Side-chain replacements in a nanobody against a surface-adhesin E family protein

The target is a surface-adhesin E family protein from an unclassified Sphingorhabdus.

Target sequence: MRTFLIFLACLPSTSLASSRAPQADWRIVNWSDDVLLYVDHNSIQKSKSLVAYSAKIVFLKDASLSEVISQTEVRCDTRMSRNLKVSGVSKAGRTTAERASRVWRSVEAGTNVEREMQSVCM

Starting nanobody sequence: QVQLQESGGGLVQAGGSLKLSCTASGLTSSIQGLGWFRQIARKKREFVASIAFTGGFTNYLDSVKGRFIISRDDAKNTLYLQMNSLKPEDTAVYYCAALSRVSTGGRARPDIYWGQGTQVTVSS

Predicted complex (target, then binder):
């Protein structure tokens, strides 16, 4: 039987270097025993009561997980939030991406998202 | 560079109060928060209280909530810890800490600058 050698033509990907993304401006909004909570101030986009932003949680005591970055929306008037995207980095440096549910949930007192909302809604 | 100097420690009776001070110099725009940690003899250093510069949010170790109050005076570059209702288990070396921002990369942990510490001893 004849073996066919498939010659894969490697077209150069003209992946244009997109415009440089703005550098993140991570500002801490909570420093607790077990986490550091940041908001990227260069990511904040407001439309009426809706605010979109990136947040980062750095885990100080977790044995396996180093940090989580989220793309988050809050509704300042109704105190509702949802995650659009969530990415994790392990202590070993492995990156995982998780599909966020995109379900709106009430912002509960004492949560990290409450501190985020208090920071970005002003 | 960032330099932190604690003062105000000493010996106090249980139920008493002390106010710690931390004078900071060399704080750059990269410093994002200040805090207090303590080291009980032969144990790891533990978080006590913090203040984040964005929004002025504070946080406390659960066992000190309602007894300890962190504050700062920006004009004097001074961080305070008012310690009330002191207990013998509060006996420790107390450290002032400054949290630097991680300006590049996805490092898991920012840099923390430490003071030399001040001894607090609470007698029963």

All structures and binding changes described here are computed predictions, not experimental observations.

After the R101Y replacement in CDR3, the binder is predicted to hold the target about as tightly as the template, meaning the best design so far, here the starting sequence. Arginine forms a salt bridge with target D25, whereas tyrosine rests against target W26 and Y38 and hydrogen-bonds to K56. The trade seems even, and the template keeps its arginine.

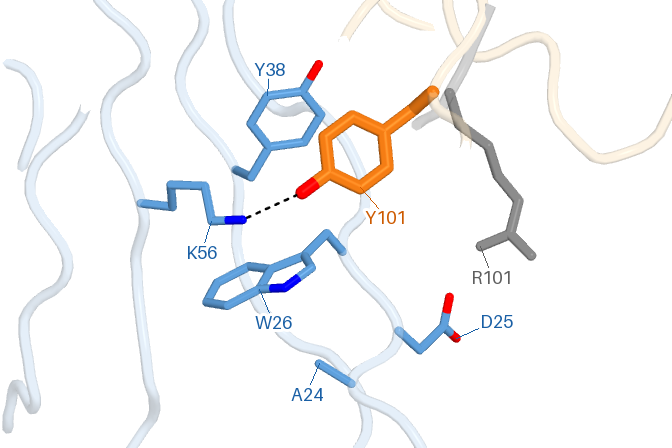
R101Y is shown with the old side chain in gray, the new one in orange, and target residues including D25, W26, Y38 and K56 in blue. These views use one predicted model apiece and draw its polar contacts as dashes; the text follows the consensus of the predictions, so the two can differ.

As a variant of the template, S50N in CDR2 is a much weaker predicted binder. Serine lies against target W31 and hydrogen-bonds to its backbone. With asparagine, the binder cannot be placed reliably, so there are no new contacts to interpret. The longer amide may simply not fit, and serine stays.

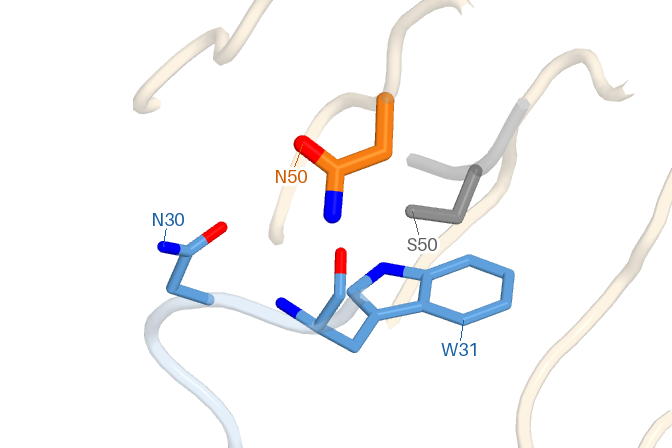
S50N is shown beside target N30 and W31.

There is reason to expect that G33K in CDR1 makes binding neither stronger nor weaker. Glycine only grazes target W31, while lysine leans on it and forms a salt bridge with target D33. The binder also sits differently, which may offset the added contacts. Lysine is not carried forward.

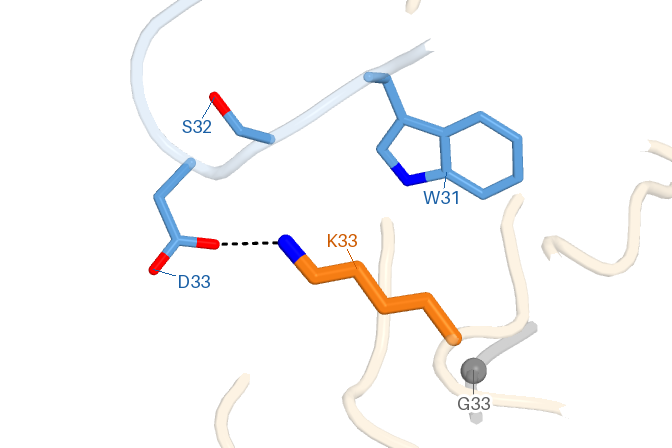
G33K is shown near target W31, S32 and D33, with the old binder laid onto the new pose.

For G35M in CDR1, the comparison with the template comes out as far worse predicted binding. Glycine sits just within reach of target W31, and methionine leaves the binder without a dependable modelled position. A long side chain could crowd that tryptophan or disturb the nanobody itself. Glycine remains.

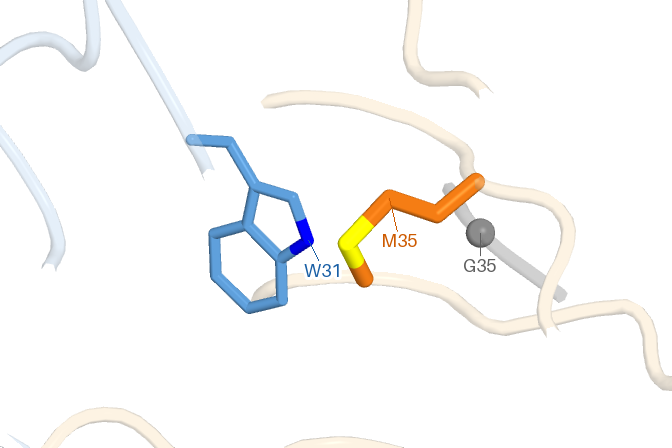
G35M is shown next to target W31.

Next to the template, the G105Q variant is predicted to bind equally well. Neither glycine nor glutamine makes lasting contact with the target from this CDR3 position, which probably explains the indifference. The template is unchanged.

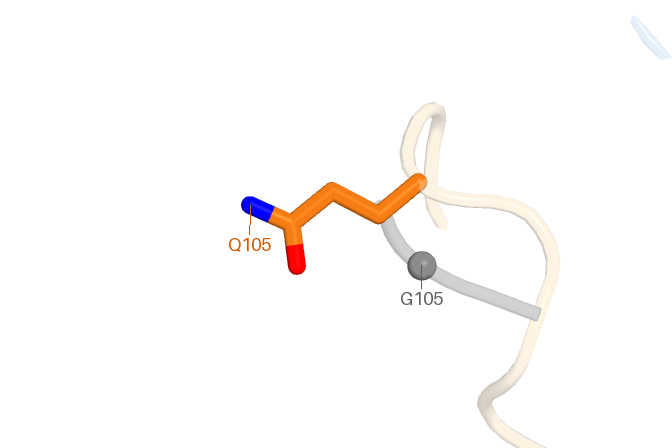
G105Q is shown with no target residue close enough to draw.

Against the target, the variant combining L99A and R107Y in CDR3 is predicted to perform better than the template. Alanine keeps leucine's contacts with target W31 and L36 but gives up I28. At position 107, arginine only brushes target E67, while tyrosine hydrogen-bonds through its backbone to target S66.

Elsewhere, binder Q32, A97 and V102 gain packing against target R27, W31 and W26, respectively, while binder F47, T54 and F57 lose some. The loop may settle better, but neither replacement can be credited alone. Both enter the template.

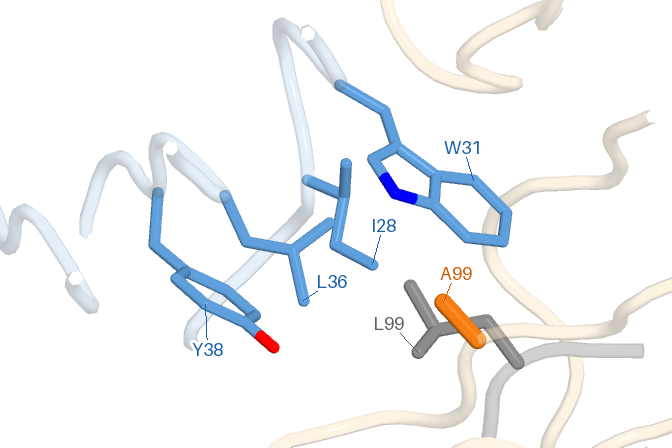
L99A is shown among target I28, W31, L36 and Y38.

After G33A in CDR1, the binder is expected to grip the target more tightly than the template does. Glycine scarcely reaches target I28 and W31, while alanine nestles against both. Its methyl group plausibly fills a small hydrophobic gap, although other contacts shift too. G33A is carried forward.

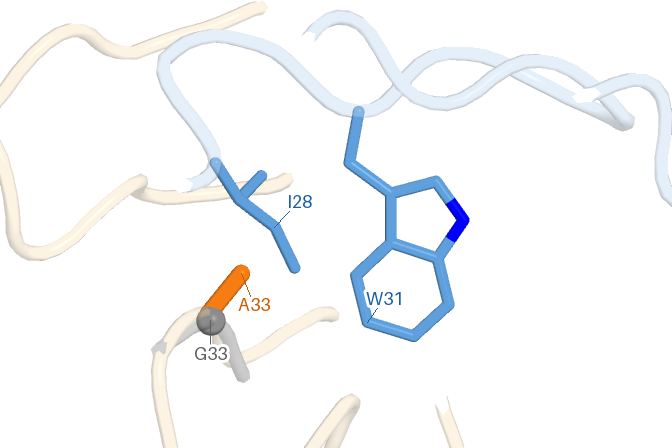
G33A is shown with target I28 and W31.

As a variant of this template, P110H in CDR3 is a far weaker predicted binder. Proline touches target L36. Histidine keeps that contact, adds target Y38 and V58, and hydrogen-bonds to Y38, so the local contacts do not explain the drop. Losing proline's rigidity may matter, as may binder R101 now lying near the similarly positive target K56. Proline stays.

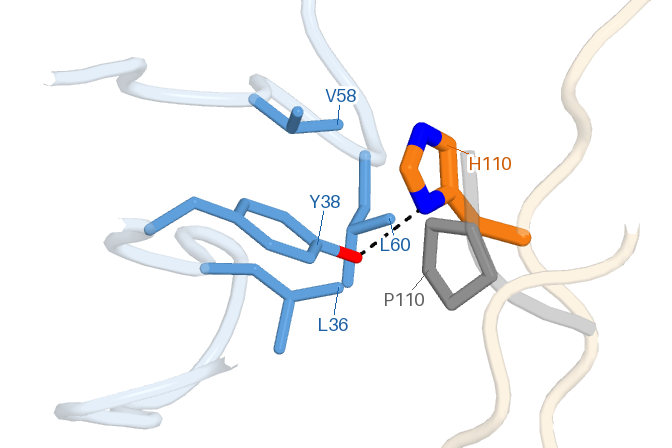
P110H is shown near target L36, Y38, V58 and L60.

There is reason to expect that F57L in CDR2 makes binding weaker. Phenylalanine spreads across target R115, Q118 and S119, while leucine reaches only Q118. The broad ring seems better suited to lying along these side chains, and contacts gained in CDR3 do not make up the difference. The template keeps phenylalanine.

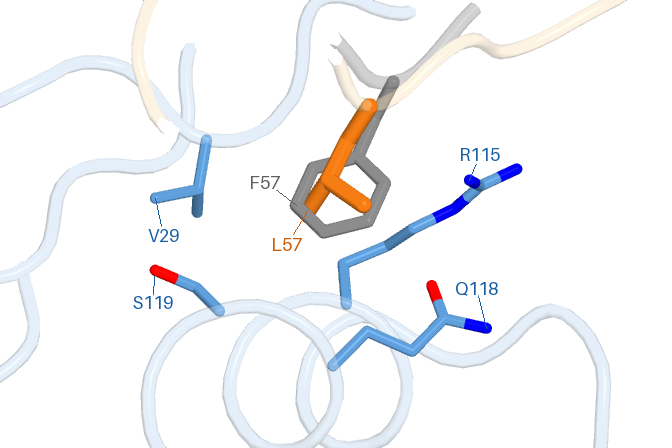
F57L is shown with target V29, R115, Q118 and S119.

For A33I in CDR1, predicted binding comes out far worse than the template's. Isoleucine retains alanine's contacts with target I28 and W31 and adds N30, but binder A52 and T54 lose packing, and binder R101 approaches the positive target R27. Since flexible lysine is tolerated here in the starting design, the trouble may be branching close to the backbone more than size alone. Alanine remains.

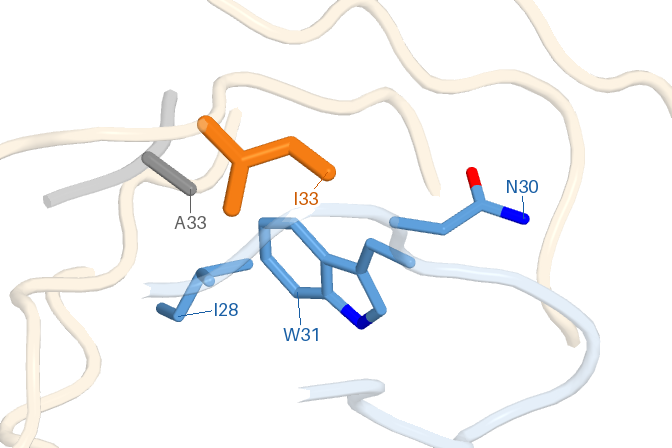
A33I is shown beside target I28, N30 and W31.

Next to the current template, the R101Y variant is predicted to bind far worse. Arginine now hydrogen-bonds to the backbone of target W26 as well as pairing with D25. Tyrosine again meets target W26 and Y38, but without its earlier hydrogen bond to K56. A trade that is even in the starting design apparently costs more and returns less here, so arginine stays.

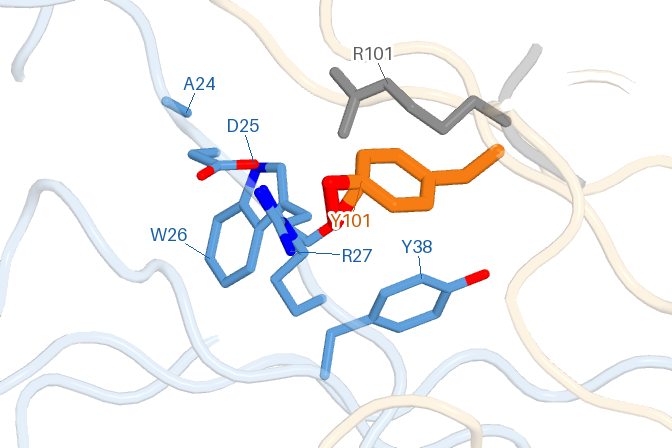
R101Y is shown among target A24, D25, W26, R27 and Y38.

Against the target, the T58S variant in CDR2 is predicted to perform worse than the template. Threonine's backbone hydrogen-bonds to target R115, whereas serine hardly reaches it, and neighboring binder F57 loses contact with target S119. Threonine's branch may help hold this stretch of backbone in place, and it is retained.

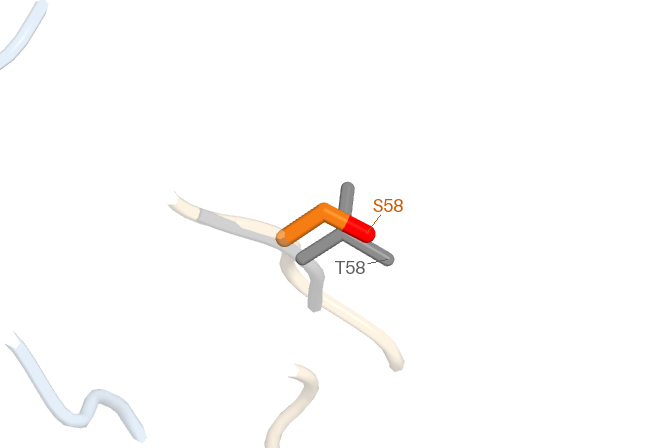
T58S is shown with no target residue near enough to draw.

After A52V in CDR2, the binder is predicted to hold on more tightly than the template. Alanine touches target I28 and V29, and valine extends that patch to N30. Binder K44 also gains a salt bridge with target D62, while binder T54 and F57 lose some packing. A modestly larger hydrophobic group seems to fit this target strand more fully. A52V joins the template.

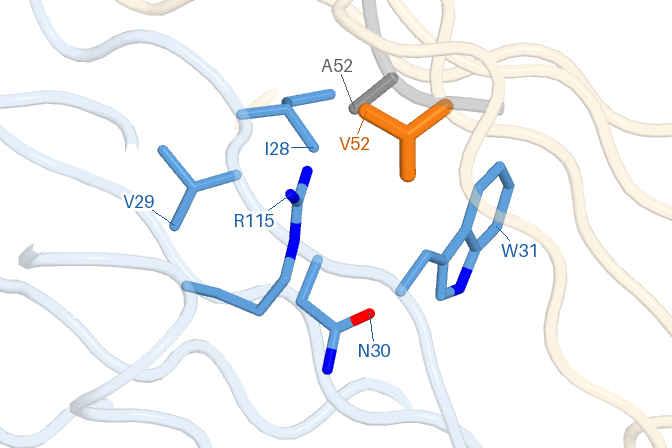
A52V is shown with target I28, V29, N30, W31 and R115.

As a variant of that template, N59S in CDR2 is a weaker predicted binder. Asparagine hydrogen-bonds to target N30 and the backbone of W31, and rests against S32. Serine keeps only the N30 bond, probably because it is too short to span the patch. Farther off, binder Y107 loses its hydrogen bonds to target S87 and G88. Asparagine stays.

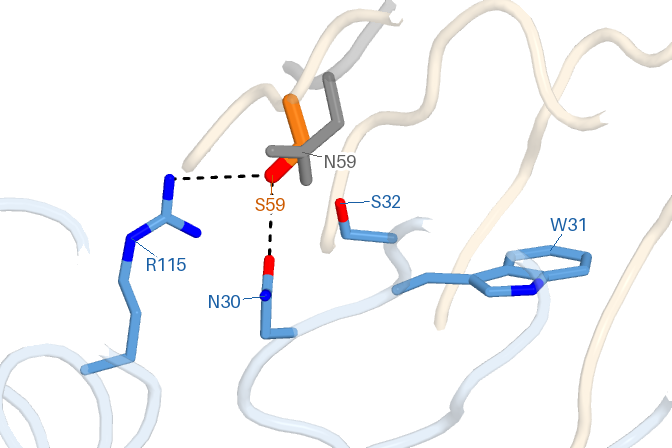
N59S is shown near target N30, W31, S32 and R115.

There is reason to expect that A97K and A108G together, both in CDR3, make binding much weaker. Lysine touches target W31 as alanine does, while glycine loses the backbone hydrogen bonds that binder A108 makes to target K56 and E67. The salt bridge from binder K44 disappears too. A charge beside the tryptophan or a floppier loop could be responsible, but the effects cannot be separated. Neither replacement is kept.

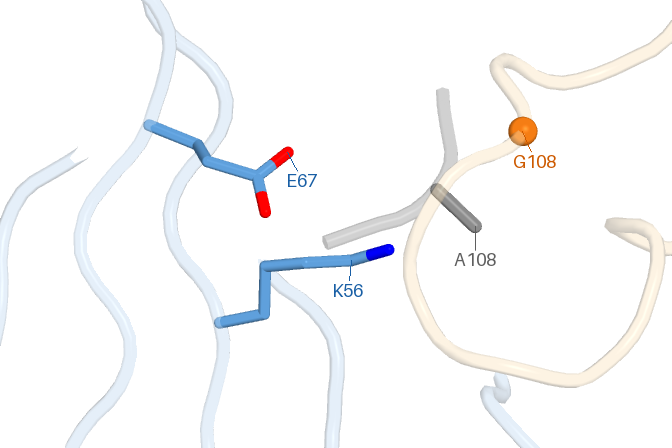
A108G is shown with target K56 and E67.

For A99V in CDR3, the prediction is far worse binding than the template's. Valine adds target I28 to alanine's contacts with W31 and L36, but binder S100 and V102 lose their backbone hydrogen bonds to target Y38 and W26, and binder K44 loses its salt bridge. Leucine here also reaches I28 in an earlier, less favored template, so extra bulk may prop the loop out of position. Alanine remains.

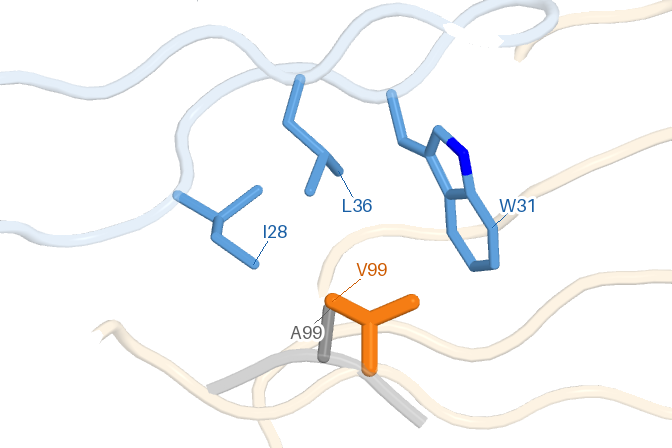
A99V is shown among target I28, W31 and L36.

The best design overall carries G33A, A52V, L99A and R107Y. It is predicted to bind far better than the starting nanobody, with a confidently modelled interface.

Final sequence: QVQLQESGGGLVQAGGSLKLSCTASGLTSSIQALGWFRQIARKKREFVASIVFTGGFTNYLDSVKGRFIISRDDAKNTLYLQMNSLKPEDTAVYYCAAASRVSTGGYARPDIYWGQGTQVTVSS

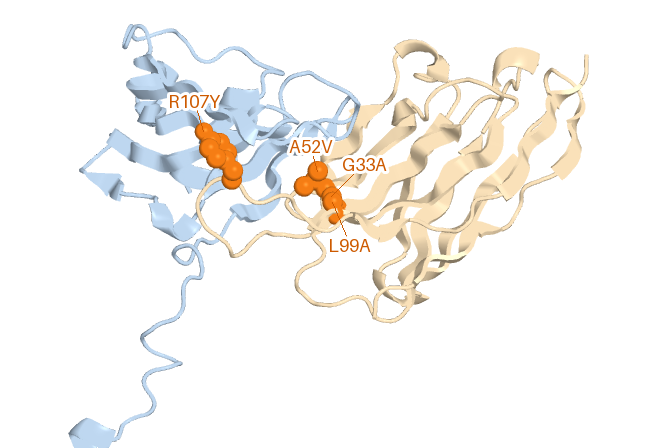
The final complex shows the target in pale blue, the binder in pale orange, and the side chains that differ from the start as orange spheres.

The predictions favor a close fit around target I28 and W31, built mostly from small binder residues: alanine at 33, 97 and 99, glycine at 35, serine at 50 and the somewhat larger valine at 52. Framework F37 adds an aromatic contact with the tryptophan. Along CDR2, they favor an asparagine at 59 for hydrogen bonding, threonine at 58, and a phenylalanine ring at 57 against target R115.

In the favored CDR3, R101 pairs with target D25, P110 sits against target Y38 and V58, and the loop's backbone hydrogen-bonds to target A24, W26, Y38, K56 and E67. Binder Y107 covers target E67, I69, G88 and V89, although its benefit is only assessed together with L99A.

The predictions disfavor extra bulk around target W31 in the form of binder I33, M35, N50 or V99, as well as trimming the side chains at 57 to 59, histidine at 110 and, in the improved template, tyrosine at 101. They favor added contact only where the surrounding packing and hydrogen bonds largely survive it.